Nanobody design against a barstar domain protein

The target was a barstar domain-containing protein from Bacillota, named for its kinship with the inhibitor of the ribonuclease barnase.

Target sequence: MEERQIVLDFTGCKYITEVHWRIRDTFHFPGFYGENLDALWDMGCDYIGSWKPETTTAIIIRGVYQLPKDIREYFLDKIMGVFYDIENFYKDFKIKVRFKIKD

Starting nanobody: QVQLQESGGGLVQAGGSLRLSCAASGNLRILNRLGWYRQAPGKEREFVAGIHRTTLNYADSVKGRFTISRDNAKNTVYLQMNSLKPEDTAVYYCAAPDIAARKGYWGQGTQVTVSS

A model of the two together, with the target as the first chain:
């Protein structure tokens, strides 16, 4: 069993725009990324997973509990919701993606 | 909305070849994200080959024998299957995720039977 690990690190972020920039840069979203939940869904579905049936893409998320409170709550509620939606959407297509906060 | 239609299945002897076609109607973005899957009796559906942008992916069991390709003018994706084996016997489906609609489209499948 193979696992492809990607680290998404929010350490030092003070603003929601910086959270979006870290996501964009980590997953190499195109420059026209709109920095909202609909854009995150669209770009995340296209850029995060792969069709390698023996390989799981594991996204290890760090620095969440160091975010300012309002941004941390928004991240945990809304952004993680989109990430879990992506994970579930791709199960039927045998694209294996897993998101885990490891603070 | 997208409709997917497979064709090209049939009965073939081991060592033979078949070419499957998946014709897509509707959104042309489907040609950038389309996969072939197969399901043998009593088994779970499994990934066979897929196109994602310019990247081609294959299950290990078909690498070197199967080739996925596309014809943008015909809005069609192909699966060329060479050196067929009895274990390739299955119903083959093409499928494409529709990210905007948050749902997937699946064809009704085409039977491939490989006799010894």
């Amino acid at each position: 069993m193979e696992e492809r690990q990607i680290v998404l690190d929010f350490t030092g972020c003070k603003y929601i725009t910086e959270v979006h920039w870290r996501i964009r840069d980590t997953f190499h979203f195109p420059g026209f990324y709109g920095e909202n939940l609909d854009a995150l869904w669209d770009m995340g579905c296209d850029y995060i997973g792969s069709w390698k049936p023996e390989t799981t893409t594991a996204i290890i998320i760090r620095g969440v509990y160091q975010l300012p409170k309002d941004i941390r709550e928004y991240f945990l509620d809304k952004i993680m919701g989109v990430f879990y939606d992506i994970e579930n959407f791709y199960k039927d297509f045998k694209i294996k993606v897993r998101f885990k906060i490891k603070d | 909305q997208v409709q997917l239609q497979e064709s090209g299945g049939g009965l073939v002897q081991a060592g033979g070849s078949l070419r499957l076609s998946c014709a897509a109607s509707g959104n042309l973005r489907i040609l950038n994200r389309l996969g072939w899957y197969r399901q043998a009796p009593g088994k779970e559906r499994e990934f066979v080959a897929g196109i994602h942008r310019t990247t081609l992916n294959y299950a290990d069991s078909v690498k070197g024998r199967f080739t996925i390709s596309r014809d943008n003018a015909k809005n069609t994706v192909y699966l060329q299957m060479n050196s067929l084996k009895p274990e390739d016997t299955a119903v083959y489906y093409c499928a494409a995720p529709d990210i905007a609609a948050r749902k997937g489209y699946w064809g009704q499948g085409t039977q491939v039977t490989v006799s010894s």

The target's site included helical stretches bearing Trp41, Asp42, Cys45, Asp46, Tyr47, Phe89, Tyr90 and Phe93, and loops bearing Trp51, Lys94 and Ile95. Residues are numbered sequentially along each chain, not by an antibody scheme. All structures and binding effects here, however plausible, were predicted rather than measured. Each candidate carried swaps in the nanobody and was compared with the template, the best design up to that point.

1. P97F, D98N and R102K changed CDR3. Pro97 had rested on the target's Phe89, Tyr90 and Phe93, Asp98 had grazed Phe89, and Arg102 had lain against Trp41 while pairing with Asp85. The combination was expected to hurt binding. Phe97 added a contact with Ile95, but Asn98 touched nothing steadily and Lys102 lost the salt bridge, which may have outweighed the added packing.

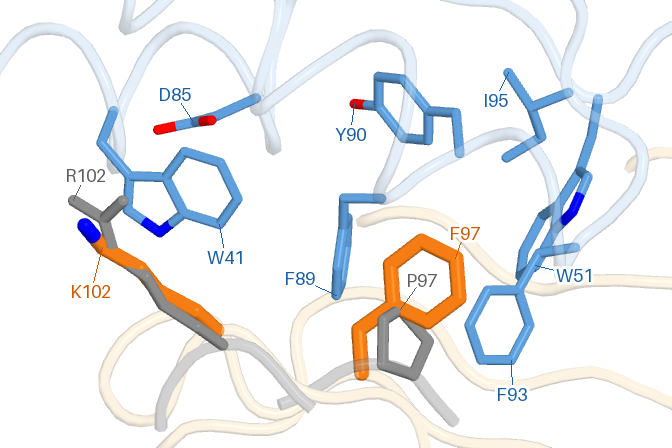
P97F and R102K, old side chains gray and new ones orange, with target residues including Trp41, Asp85 and Phe93 in blue. In every panel, a dashed line is a polar contact in that particular model; the text counts only contacts that most of the models share.

2. G104N gave a side chain to a CDR3 glycine that had just brushed the target's Phe89 and Phe93. This was expected to hurt badly, and no reliable binding arrangement emerged. The position may lack room, or need a backbone shape that glycine adopts easily.

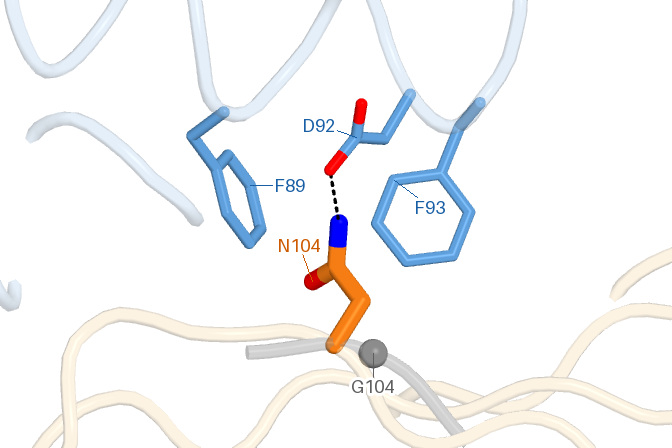
G104N beside the target's Phe89, Asp92 and Phe93.

3. R53K, I99M and R102Q came together. Arg53 in CDR2 had engaged the target's Asp46 and Tyr47, Ile99 in CDR3 had covered Trp41 and Cys45, and Arg102 had met Trp41 and Asp85. The swaps were expected to hurt greatly. The complex became uncertain, and no single swap could be blamed.

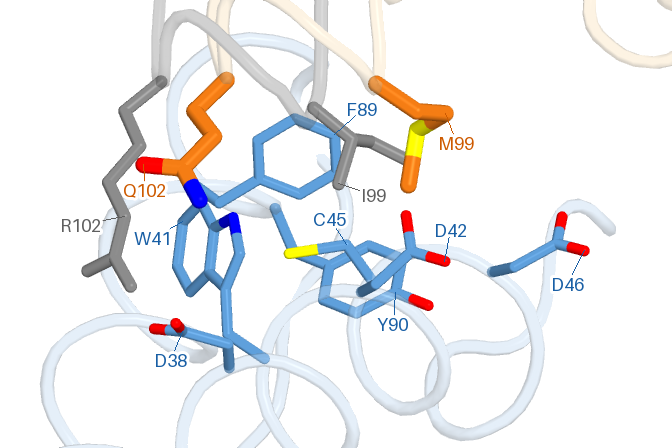
I99M and R102Q near the target's Trp41, Cys45 and Asp46.

4. R53G, P97Q and A101L removed the arginine paired with the target's Asp46, put a polar group where Pro97 met the aromatic patch around Phe93, and enlarged Ala101, which had no lasting contact. They were expected to hurt severely. No dependable placement was found, perhaps because a salt bridge and hydrophobic packing were disturbed together.

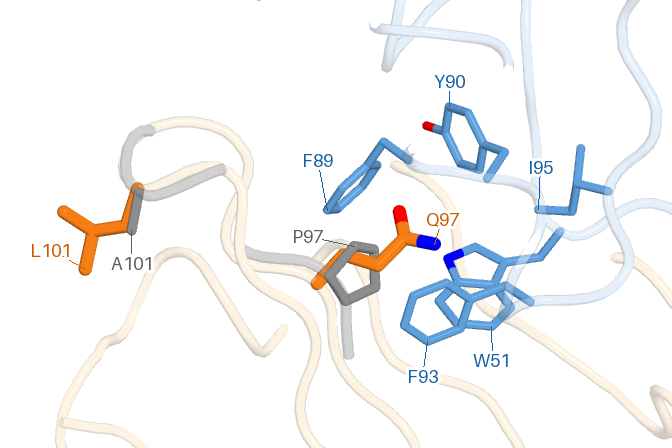
P97Q and A101L with the target's Phe89, Tyr90 and Phe93.

5. L31F, N57S and A100S altered one residue in each CDR. Only Asn57 had made steady contact, against the target's Trp51. This candidate was expected to help, and it became the template with all three swaps. Ser57 only skimmed Trp51, Phe31 and Ser100 made no steady contact, and the nanobody's Asn32 now leaned on Asp46. These small shifts did not clearly explain the gain.

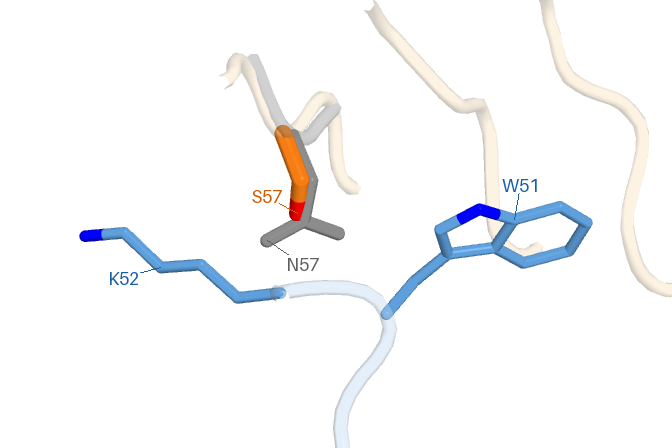
N57S beside the target's Trp51 and Lys52.

6. S57V, R102M and K103Y replaced three polar residues with more hydrophobic ones. Ser57 had grazed the target's Trp51, Arg102 had lain on Trp41, and Lys103 had brushed Phe89. Together they were expected to hurt a great deal. The nanobody could not be placed with confidence; losing two positive charges near an acidic surface may have contributed.

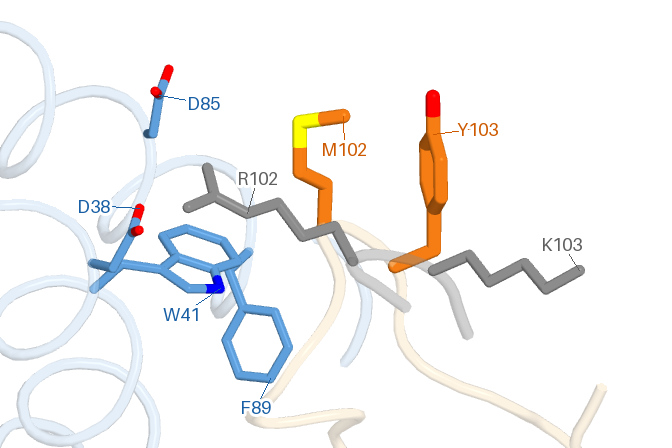
R102M and K103Y near the target's Asp38, Trp41, Asp85 and Phe89.

7. P97I alone replaced the CDR3 proline lying on the target's Phe89, Tyr90 and Phe93. The swap was expected to help and was carried into the template. Ile97 kept both phenylalanine contacts. The nanobody's Arg33 gained a hydrogen bond to the Gly49 backbone, Glu44 paired with Lys94 and His52 packed against Asp46, while Asn32 left Asp46 and Arg33 stopped packing on Tyr90. A branched aliphatic residue, free of proline's backbone constraint, may have let the interface settle better.

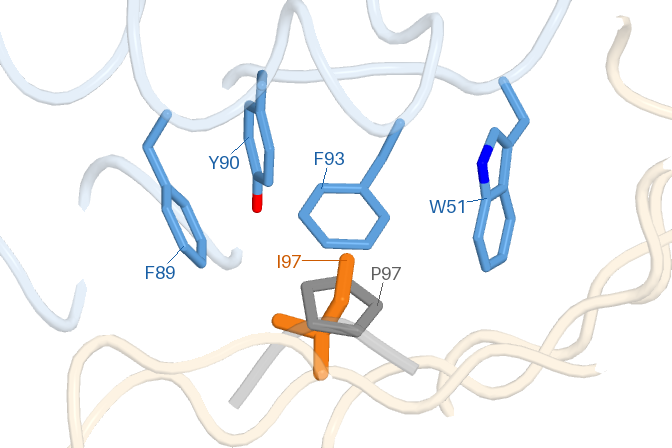
P97I among the target's Trp51, Phe89, Tyr90 and Phe93.

8. R33Y, R53G and I99P touched all three CDRs. Arg33 had hydrogen-bonded to the target's Tyr90 and the backbone of Cys45 and Gly49, Arg53 had paired with Asp46, and Ile99 had spanned Trp41, Asp42, Cys45 and Asp46. The candidate was expected to hurt heavily. Tyr33 merely rested on Trp51, Gly53 lost contact, and Pro99 kept a backbone bond to Trp41 but packed only against Cys45. The combined losses probably accounted for the drop.

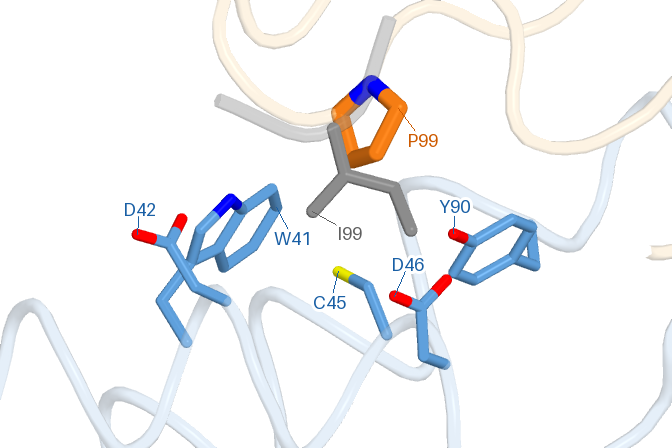
I99P facing the target's Trp41, Asp42, Cys45 and Asp46.

9. I97F put an aromatic ring in place of the isoleucine contacting the target's Phe89 and Phe93. It was expected to hurt. Phe97 traded Phe89 for Trp51, and the nanobody's Arg33 lost its hydrogen bond to Tyr90. The ring seemed a poorer fit than isoleucine, even among aromatic neighbors.

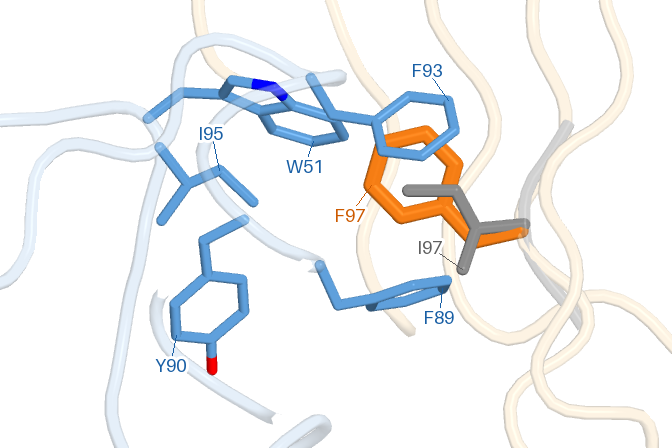
I97F among the target's Trp51, Phe89, Tyr90 and Phe93.

10. R33H, R53W and K103L replaced the arginine bonded to the target's Cys45, Gly49 and Tyr90, the arginine paired with Asp46, and a lysine grazing Phe89. Their combined effect was expected to hurt considerably. His33 kept only packing on Trp51, Trp53 offered Asp46 a hydrogen bond instead of a salt bridge, and Leu103 remained peripheral. The framework's Tyr37 and Phe47 also lost contacts with Trp51. The rings probably could not match arginine's reach and charge.

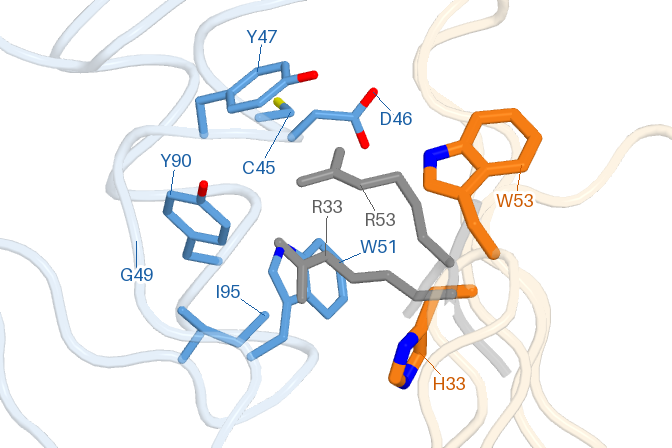
R33H and R53W near the target's Cys45, Asp46, Trp51 and Tyr90.

11. G104R placed a long, charged side chain at the glycine skirting the target's Phe89 and Phe93. It was expected to hurt sharply, with no trustworthy complex resulting. As with asparagine, limited room or backbone strain was a likely cause.

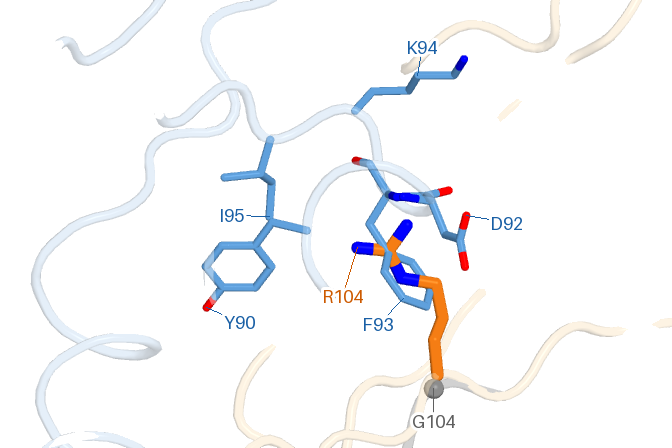
G104R, overlaid on the template's pose, near the target's Asp92, Phe93 and Lys94.

12. I99S shrank the CDR3 residue covering the target's Trp41, Asp42, Cys45 and Asp46. This one swap was expected to hurt badly. Ser99 retained the backbone bond to Trp41 but packed only against Cys45, and the nanobody's Arg33 lost its bond to Tyr90. Isoleucine's hydrophobic bulk apparently supplied something the backbone bond could not.

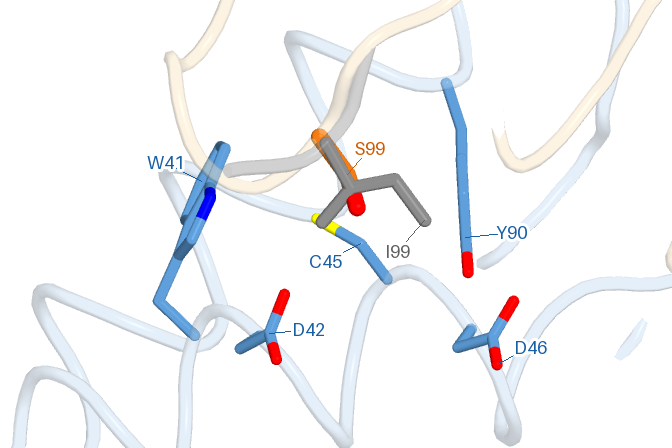
I99S facing the target's Trp41, Asp42, Cys45 and Asp46.

13. R53K by itself exchanged one positive residue for another where Arg53 had paired with the target's Asp46 and lain against Tyr47. It was expected to make little difference, and the template kept arginine. Lys53 hydrogen-bonded to Tyr47 without forming the salt bridge, so that pairing appeared dispensable, at least with the charge preserved.

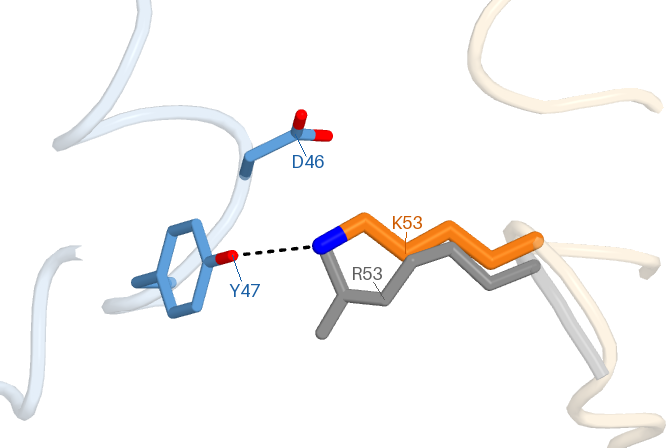
R53K beside the target's Asp46 and Tyr47.

14. I99R introduced a positive charge where Ile99 had sat on the target's Trp41 and Cys45, beside Asp42 and Asp46. The change was expected to hurt greatly. Arg99 touched both aspartates without forming a salt bridge and abandoned Trp41 and Cys45, backbone bond included. Despite its acidic rim, this spot seemed to call for hydrophobic packing.

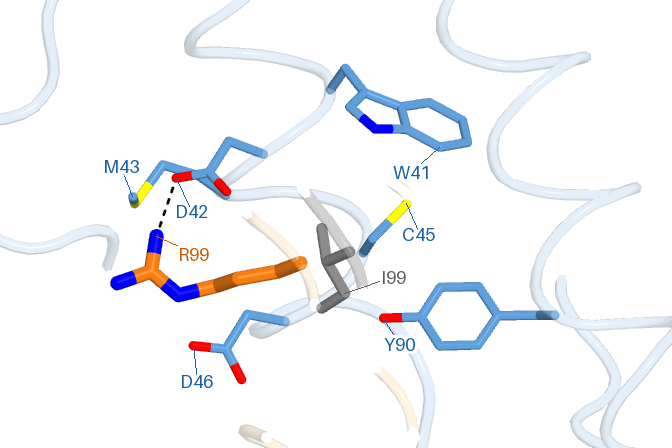
I99R near the target's Trp41, Asp42, Cys45 and Asp46.

15. L34A shortened a CDR1 leucine that had scarcely contacted the target's Trp51. It was expected to hurt severely, and the binding arrangement became uncertain. So faint a contact did not explain this; Leu34 may instead support the nanobody's fold next to Arg33.

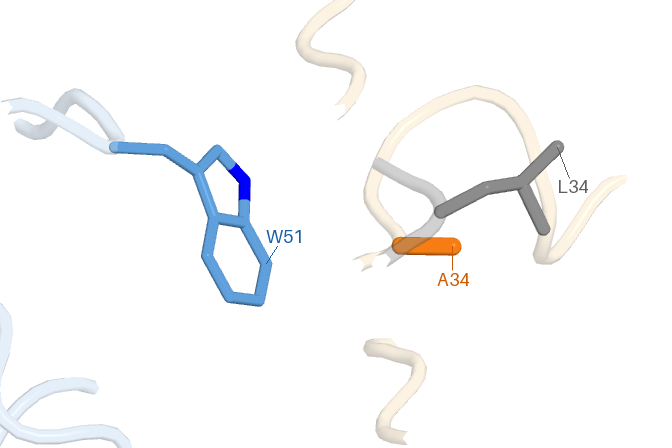
L34A near the target's Trp51.

16. G35S, R53L and I97R changed a CDR1 glycine grazing the target's Trp51, the arginine at Asp46 and Tyr47, and the isoleucine on Phe89 and Phe93. The set was expected to hurt heavily and gave no convincing complex. A charge in the aromatic patch was one plausible cause, though none of these swaps was tested alone.

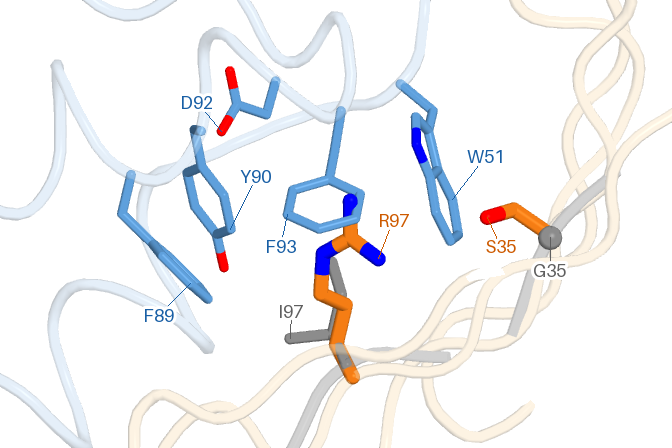
I97R and G35S, overlaid on the template's pose, near the target's Trp51, Phe89 and Phe93.

17. S100N enlarged a CDR3 serine in glancing contact with the target's Asp42. It was expected to hurt. Asn100 touched Asp42 just as lightly, so the contacts offered no explanation.

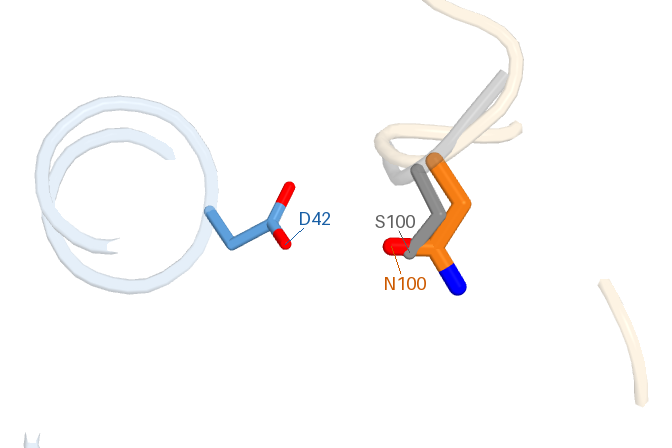
S100N beside the target's Asp42.

The best design overall was candidate 7, carrying L31F, N57S, P97I and A100S. It was expected to bind far better than the starting nanobody, and its interface was modelled with confidence.

Final nanobody: QVQLQESGGGLVQAGGSLRLSCAASGNLRIFNRLGWYRQAPGKEREFVAGIHRTTLSYADSVKGRFTISRDNAKNTVYLQMNSLKPEDTAVYYCAAIDISARKGYWGQGTQVTVSS

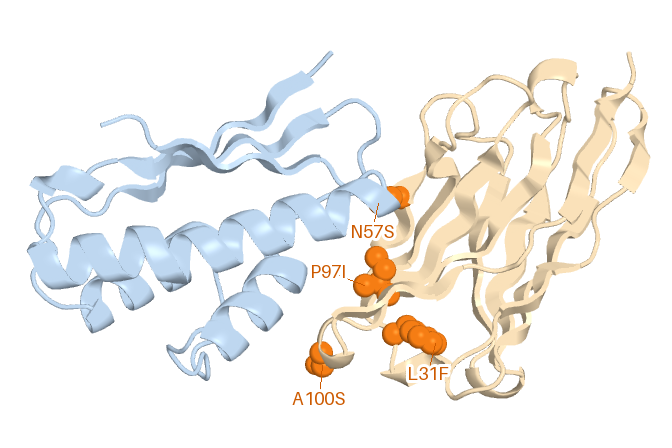
The final complex, with the target pale blue, the nanobody pale orange and the side chains that differ from the start as orange spheres.

The predictions favored a binder that covered two hydrophobic spots with branched aliphatic side chains: Ile97 on the target's Phe89 and Phe93, and Ile99 on Trp41 and Cys45. Ala95, Trp106 and Tyr37 of the nanobody also enclosed Phe93, and Tyr37 and Phe47 held Trp51, although these four positions were never varied.

Around that core, the favored design used Arg33 to hydrogen-bond to the target's Tyr90 and backbone, His52 and a positive residue at 53 to meet Asp46 and Tyr47, Arg102 to reach Trp41 and Asp38, and Glu44 to pair with Lys94. Arginine and lysine served about equally at 53. Evidence for the arginines at 33 and 102 was weaker, since they were changed only alongside other residues.

The predictions argued against phenylalanine at 97, a small polar or long charged residue at 99, and asparagine at 100. They also favored keeping Gly104 and Leu34, which hardly touched the target yet tolerated none of the swaps tried.